Researcher: The target is a bacterial IS200/IS605 family transposase: MGKHYRKSSHSVFSIEVHIVWITKYRYKVLKGDVAIRTRDMIRRICTEENAEILSGVVSDDHVHILVSIDPSTSISKLVQYLKGKSSRKLQQDFPHLKKRYWGQHLWARGYFAVSTGNVSSKMIEEYIAHHFEEEDQGGDLFRIE

The starting antibody Fv is: VH: QVQLQESGPGLVKPSETLSLTCTVSGFSVSDYNWHWVRQAPGKGLEWLGVILTSGRTRYNTPFTSRLTISVDTSKNQFSLKLSSVTAADTAVYYCARNDSFSFDHWGQGTLVTVSS VL: EIVLTQSPDFQSVTPKEKVTITCRASQSVISLLHWYQQKPDQSPKLLIKHASTLESGIPSRFSGSGSGTDFTLTINSLEAEDAATYYCQQTNTSLSTFGQGTKLEIK

Structure prediction before any mutation:
Amino acid sequence: MGKHYRKSSHSVFSIEVHIVWITKYRYKVLKGDVAIRTRDMIRRICTEENAEILSGVVSDDHVHILVSIDPSTSISKLVQYLKGKSSRKLQQDFPHLKKRYWGQHLWARGYFAVSTGNVSSKMIEEYIAHHFEEEDQGGDLFRIE
Amino acid sequence: QVQLQESGPGLVKPSETLSLTCTVSGFSVSDYNWHWVRQAPGKGLEWLGVILTSGRTRYNTPFTSRLTISVDTSKNQFSLKLSSVTAADTAVYYCARNDSFSFDHWGQGTLVTVSS
Amino acid sequence: EIVLTQSPDFQSVTPKEKVTITCRASQSVISLLHWYQQKPDQSPKLLIKHASTLESGIPSRFSGSGSGTDFTLTINSLEAEDAATYYCQQTNTSLSTFGQGTKLEIK
């Protein structure tokens, strides 16, 4: 299989989702080696969860990724793993982060997720043909700050 | 420093396969997404496709049946094959690195001419 | 497919004047819109990423703005070396696209 789709139930389908989350208090702590380590962890966790990173950026105070996922994938569960594992590991590896956050959570609660705006008649046709469950993504496109 | 260098034959006969290689130095080919872009003489930029860090590919719609992008991690290279070429495939071919959603490094480009 | 339409296709401009080039997307690309400069016989060069972030080493006379579907590249006080073709690019989806290009010439 050289394509980005996975087959299940006689259909081939994947969706592309932008996911954004921010550091607690919007502290600009994702710099240098912290940013590199954050990127590496996100790659590993996405691989383990069968979410394929199409592009991404680690900015000073937030992370933005574009991922391709099976429609059956729980975005909230994926983000839970991304945030939980990275918060623990980054604070272990970088003592200044542990001190700055008093050993508390690195990331603010919540995240923004939105599909790529490829919601069209084609997507409606695929929904009718395949009858998959969709998570509520909210209304607005996110901003990167 | 990241450097990208395209290589391959500059002349390809119609109906044959155009084959190019991009040699990457300064970074591991496994760490980024890598793109091919082409530009016909006097024309604009045309995105051809990408190979992802997973090894999976995405191709621009007109090329899905003719284009293959692959990676050779042992040589730190990625490659393009375009089958059944015609004169319309004459172009300068660029390889490019995707970092943080944009293409921050480009090769110098190599002209491929499709002619008898 | 997300189509990017640039305007104008071509413009002849006097040095030191302000130049504005627009890029309109057929659907929202958020702020994942980038600008490239290509001089004759050269590779494209990234100028502005993420709609408005100036790439390192690019002169401050270049600026970008916009989000969603309407984007603008501005060159304040055009210099002779800015004669080139300019392309917008979207990376909102894995199927990236470029605008058709805007060629700037200096009078």

How does it sit?

Modeller: Mainly against the target's strands. Numbering is sequential along each chain, and residues without a VH or VL label are the target's. VH Phe101 covers Ser55 to Val57 and His64 to Leu66, VH Arg56 and VH Arg58 form salt bridges with Glu52, and CDR-L3 hydrogen-bonds to Glu16 and His18. All structures and outcomes here are computed predictions, untested by experiment. Each variant is compared with the template, the best design so far.

Researcher: VH Asn33 hydrogen-bonds to the Leu54 backbone. What is the expected affinity change for VH Asn33Tyr?

Modeller: A large decrease. No reliable pose emerges; perhaps tyrosine is too bulky this close to the target backbone.

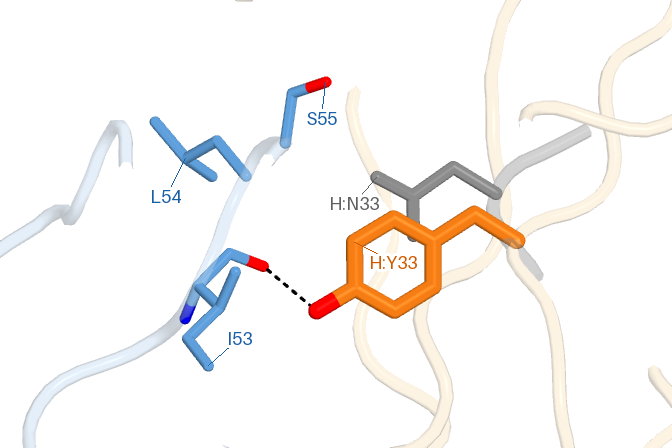
VH Asn33Tyr beside Ile53, Leu54 and Ser55, with the old side chain gray, the new orange and target residues blue. Here and below, any dashes link polar atoms that lie close in one sampled model; the text follows the consensus of the predictions, so the two can differ.

Researcher: VH Ser54 hydrogen-bonds to Glu52, VL Ile30 touches His18, and VL Leu32 touches His64. Is VH Ser54Gly + VL Ile30Phe + VL Leu32Val neutral for binding?

Modeller: No, it's predicted to be detrimental. The phenylalanine reaches Val114, Ser121 and Glu125, but glycine loses Glu52 and valine only grazes the histidines. Those losses may outweigh the gain.

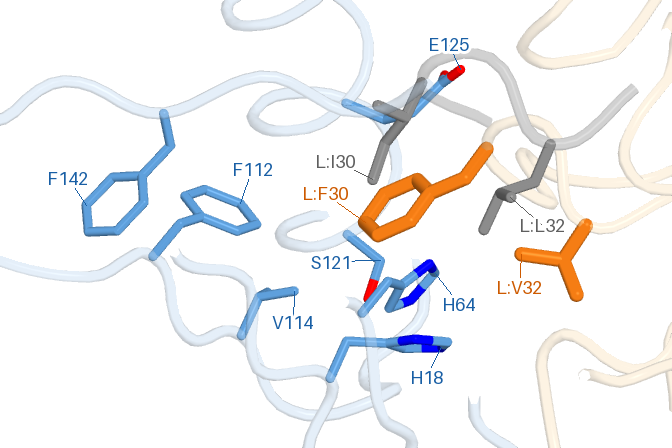
VL Ile30Phe + VL Leu32Val near His18, His64, Val114, Ser121 and Glu125.

Researcher: VH Thr57 makes no lasting contact. What's VH Thr57Pro likely to do to binding?

Modeller: Likely nothing, by prediction. Proline doesn't engage the target either.

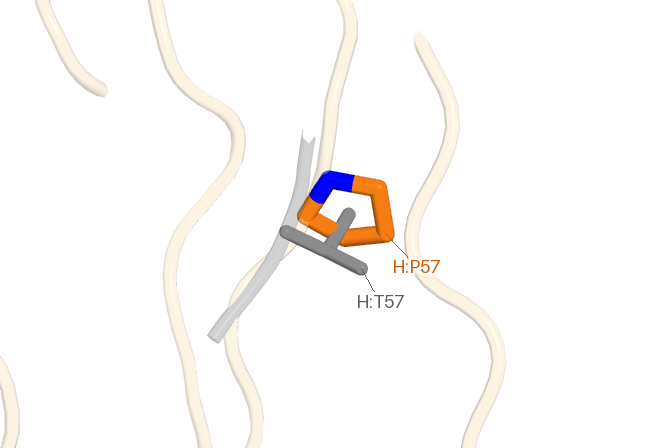
VH Thr57Pro, with the old binder overlaid on the new pose.

Researcher: VL Asn92 hydrogen-bonds to His18 through backbone and side chain. How would you classify binding with VL Asn92Phe?

Modeller: Increased, in the prediction, so this becomes the template. The backbone bond survives, and the ring lies against His18, Thr116 and Val119. That packing probably repays the lost side-chain bond.

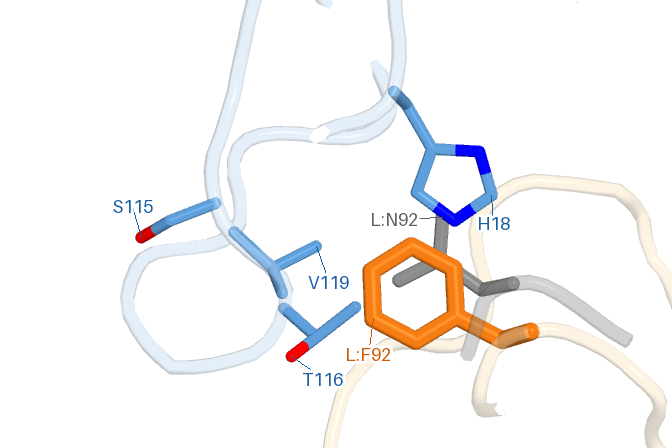
VL Asn92Phe with His18, Thr116 and Val119.

Researcher: VH Phe101 now touches His18, Ser55 to Val57, His64 and Leu66. Is VH Phe101Ile an upgrade?

Modeller: More of a predicted sidegrade. The pose shifts, isoleucine meets Arg39, and new CDR-L1 contacts with Glu125 may offset the lost packing.

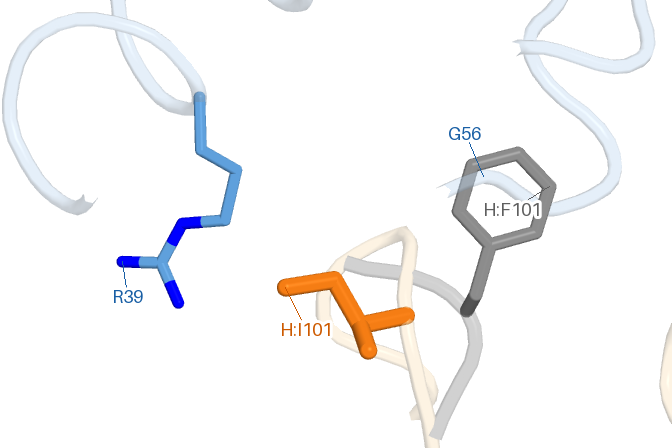
VH Phe101Ile near Arg39 and Gly56, with the old binder overlaid on the new pose.

Researcher: Besides that VH Phe101 patch, the template has VL Ile30 against Ser121 and Ile124, and VL Leu32 against His64. Does VH Phe101Leu + VL Ile30His + VL Leu32Gly sacrifice binding strength?

Modeller: Yes, predicted strength falls sharply, and the pose is uncertain. Disturbing these hydrophobic contacts together may be too much, though no single mutation can be blamed.

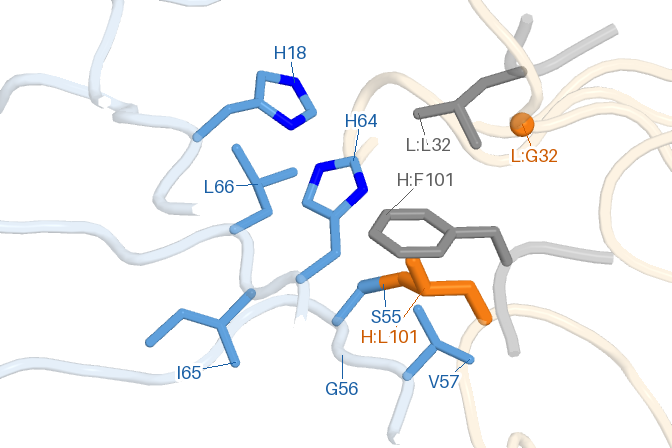
VH Phe101Leu + VL Leu32Gly near His18, Val57, His64 and Leu66.

Researcher: VL Leu95 only brushes Met1. What affinity change is expected for VL Leu95Pro?

Modeller: A large decrease. Proline has no consistent target contact, so contacts hardly explain it; its rigid backbone might strain CDR-L3.

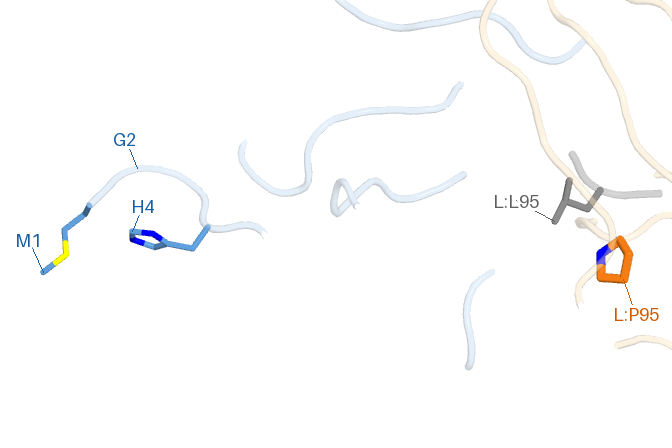
VL Leu95Pro near Met1, Gly2 and His4.

Researcher: VL Ser31 has no regular target partner. Is VL Ser31Pro a neutral change?

Modeller: No, modelled binding weakens. Proline skims Glu125, while VH Phe101 trades His18 for Ile65. A stiffer CDR-L1 could be responsible.

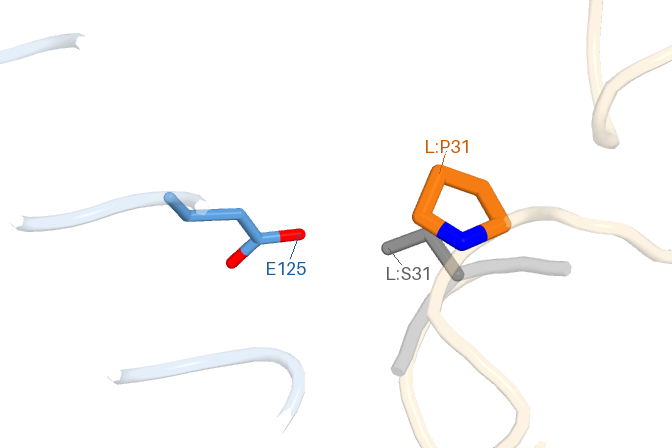
VL Ser31Pro beside Glu125.

Researcher: VH Arg56 pairs with Glu52, VH Phe101 covers the strands, and VL Ser28 grazes Val119 and Ser121. What's VH Arg56Asp + VH Phe101Tyr + VL Ser28Ala likely to do?

Modeller: Diminish predicted binding. Tyrosine adds hydrogen bonds to His64 and the Leu66 backbone, and alanine rests on Ser121. However, aspartate replaces a salt bridge with like charges at Glu52, a plausible cause that this variant doesn't isolate.

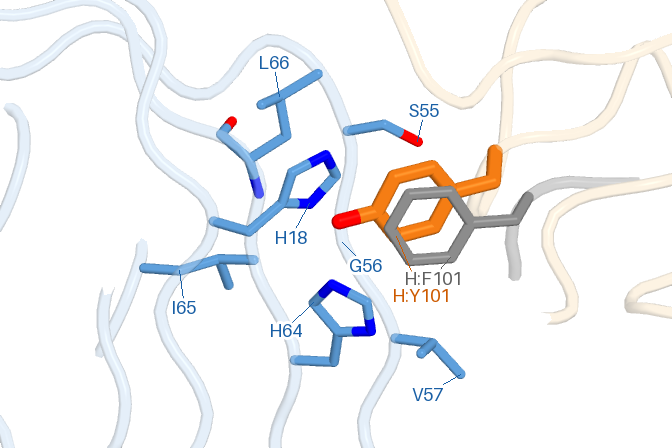
VH Phe101Tyr with Val57, His64 and Leu66.

Researcher: VL Phe92 lies against His18, Thr116 and Val119. Is binding increased, decreased or unchanged with VL Phe92Ile?

Modeller: Greatly decreased, as modelled. Isoleucine keeps the His18 contacts but loses Thr116 and Val119, suggesting that hydrophobicity without the ring's reach is insufficient.

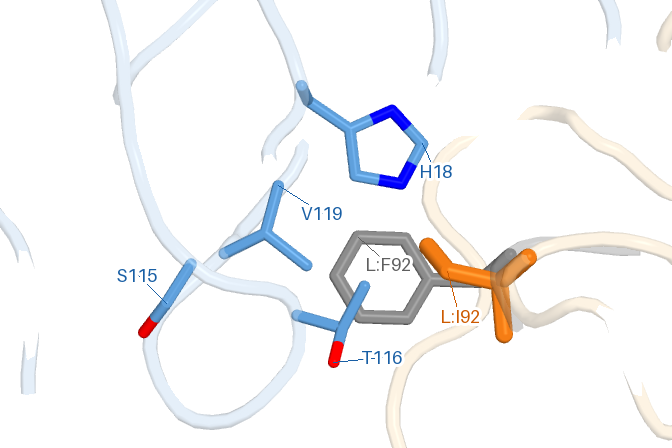
VL Phe92Ile with His18, Thr116 and Val119.

Researcher: Back to VL Leu95, with its faint Met1 contact. Is VL Leu95Arg an upgrade?

Modeller: No, a sidegrade in the predictions. Arginine merely brushes Glu16, consistent with backbone shape mattering more here than the side chain.

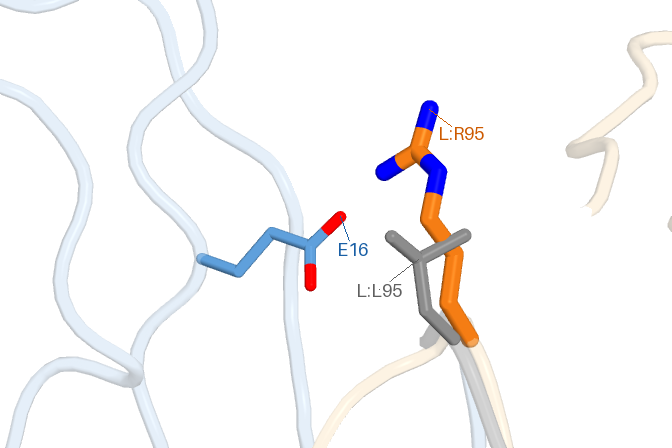
VL Leu95Arg near Glu16, with the old binder overlaid on the new pose.

Researcher: Does VL Phe92His, changing the ring against His18, Thr116 and Val119, sacrifice strength?

Modeller: Yes, computed strength drops. Histidine adds a hydrogen bond to His18 and keeps Val119, but loses Thr116. This patch seems to prefer a larger, less polar ring.

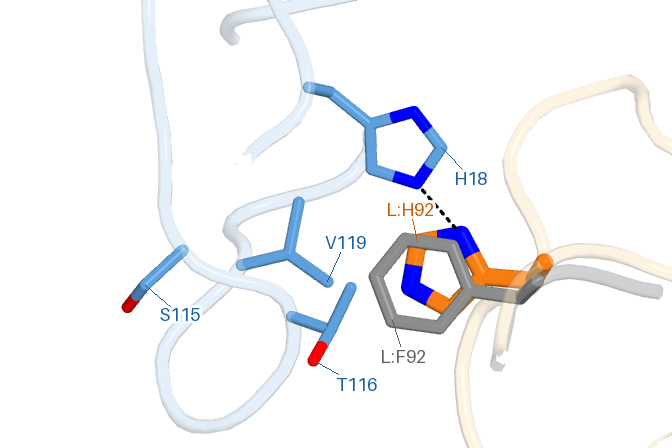
VL Phe92His with His18, Thr116 and Val119.

Researcher: VH Asn33 bonds to the Leu54 backbone, while VH Thr53 grazes Arg43 and VL Leu95 grazes Met1. What is the expected affinity change for VH Asn33Asp + VH Thr53Asp + VL Leu95Arg?

Modeller: A decrease. VH Asp53 gains a salt bridge to Arg43, VL Arg95 finds no partner, and VH Asp33 loses the backbone bond. The arginine alone looks neutral, so suspicion falls on the aspartates, particularly VH Asp33, whose side chain cannot donate a hydrogen bond.

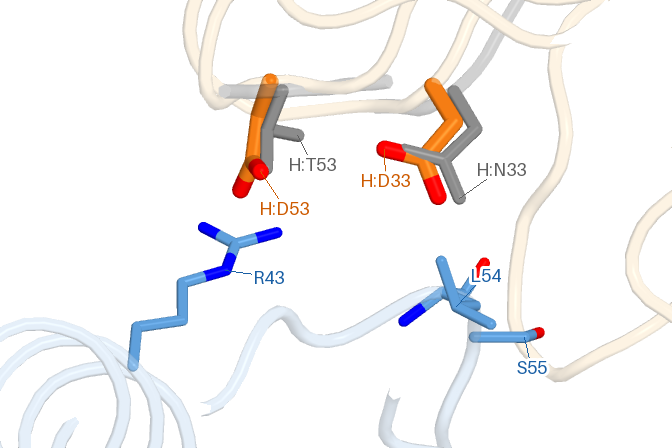
VH Asn33Asp + VH Thr53Asp near Arg43, Leu54 and Ser55.

Researcher: VL Ser94 hydrogen-bonds to Glu16 through backbone and hydroxyl. Is VL Ser94Arg neutral?

Modeller: No, it's predicted to be severely detrimental. Arginine forms a salt bridge with Glu16, but the original bonds disappear and VL Thr93 leaves Thr116. Serine's close fit apparently matters more than complementary charge.

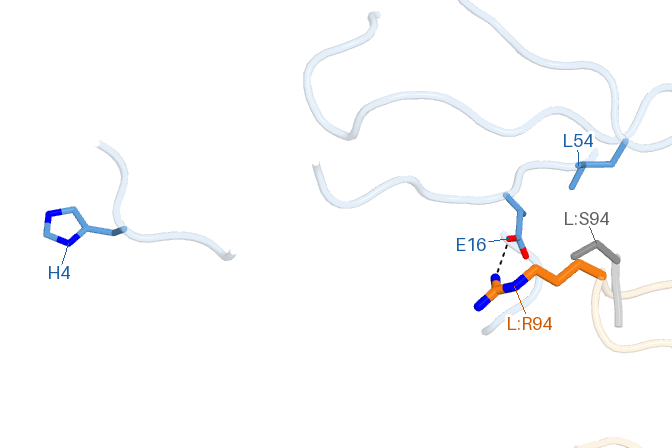
VL Ser94Arg with His4, Glu16 and Leu54.

Researcher: VH Ser100 touches Val57, VL Ser28 skims Val119 and Ser121, and VL Ser31 lacks a partner. What's VH Ser100Pro + VL Ser28Gly + VL Ser31Asn likely to do?

Modeller: Greatly enhance predicted binding, making this the template. The pose shifts: proline sits against Arg43 and Ile53, the glycine backbone bonds to Ser121, and asparagine brushes Val57 and Ser59. VH Thr53 gains hydrogen bonds to Glu52, and VH Asn33 switches to the Ile53 backbone. This reseating may explain the gain, but the credit can't be divided among the mutations.

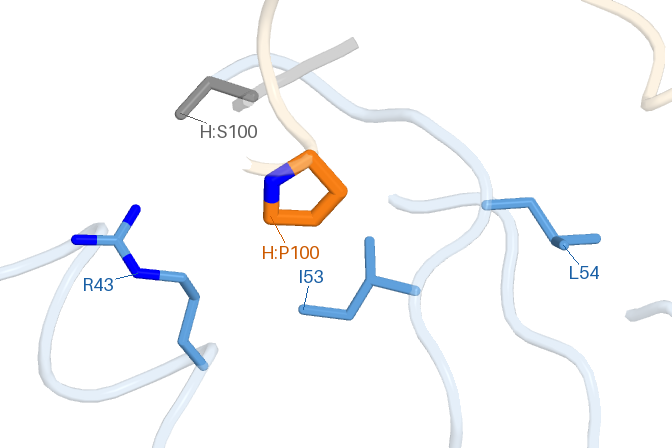
VH Ser100Pro near Arg43, Ile53 and Leu54, with the old binder overlaid on the new pose.

Researcher: Which design is best overall?

Modeller: The one carrying VH Ser100Pro + VL Ser28Gly + VL Ser31Asn + VL Asn92Phe, with a confidently modelled interface and far better predicted binding than the start: VH: QVQLQESGPGLVKPSETLSLTCTVSGFSVSDYNWHWVRQAPGKGLEWLGVILTSGRTRYNTPFTSRLTISVDTSKNQFSLKLSSVTAADTAVYYCARNDPFSFDHWGQGTLVTVSS VL: EIVLTQSPDFQSVTPKEKVTITCRASQGVINLLHWYQQKPDQSPKLLIKHASTLESGIPSRFSGSGSGTDFTLTINSLEAEDAATYYCQQTFTSLSTFGQGTKLEIK

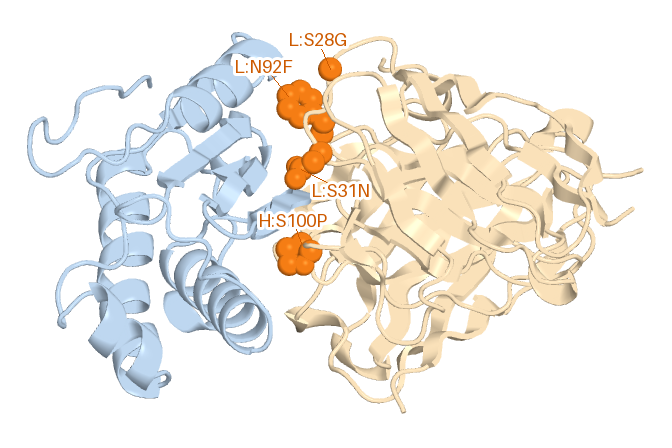
The final complex, with the target pale blue, the binder pale orange and mutated side chains as orange spheres.

Researcher: What does this target want from a binder?

Modeller: The predictions favor a nonpolar aromatic ring at VL 92, which ends up against His18, His64, Ser121 and Ile124. They favor compact hydrogen-bonding residues, VH Asn33 at the target backbone and VL Ser94 at Glu16, and polar or positive partners for Glu52 at VH 53, 54 and 56. VH Pro100, VL Gly28 and VL Asn31 are favored as a set. Hydrophobic packing comes from VL Ile30, VL Leu32 and VH Phe101, although isoleucine is tolerated at VH 101 in an earlier template.

They disfavor bulk at VH 33 or VL 94, proline at VL 31 or VL 95 and, less certainly, aspartate at VH 33 or VH 56 and smaller residues at VL 32.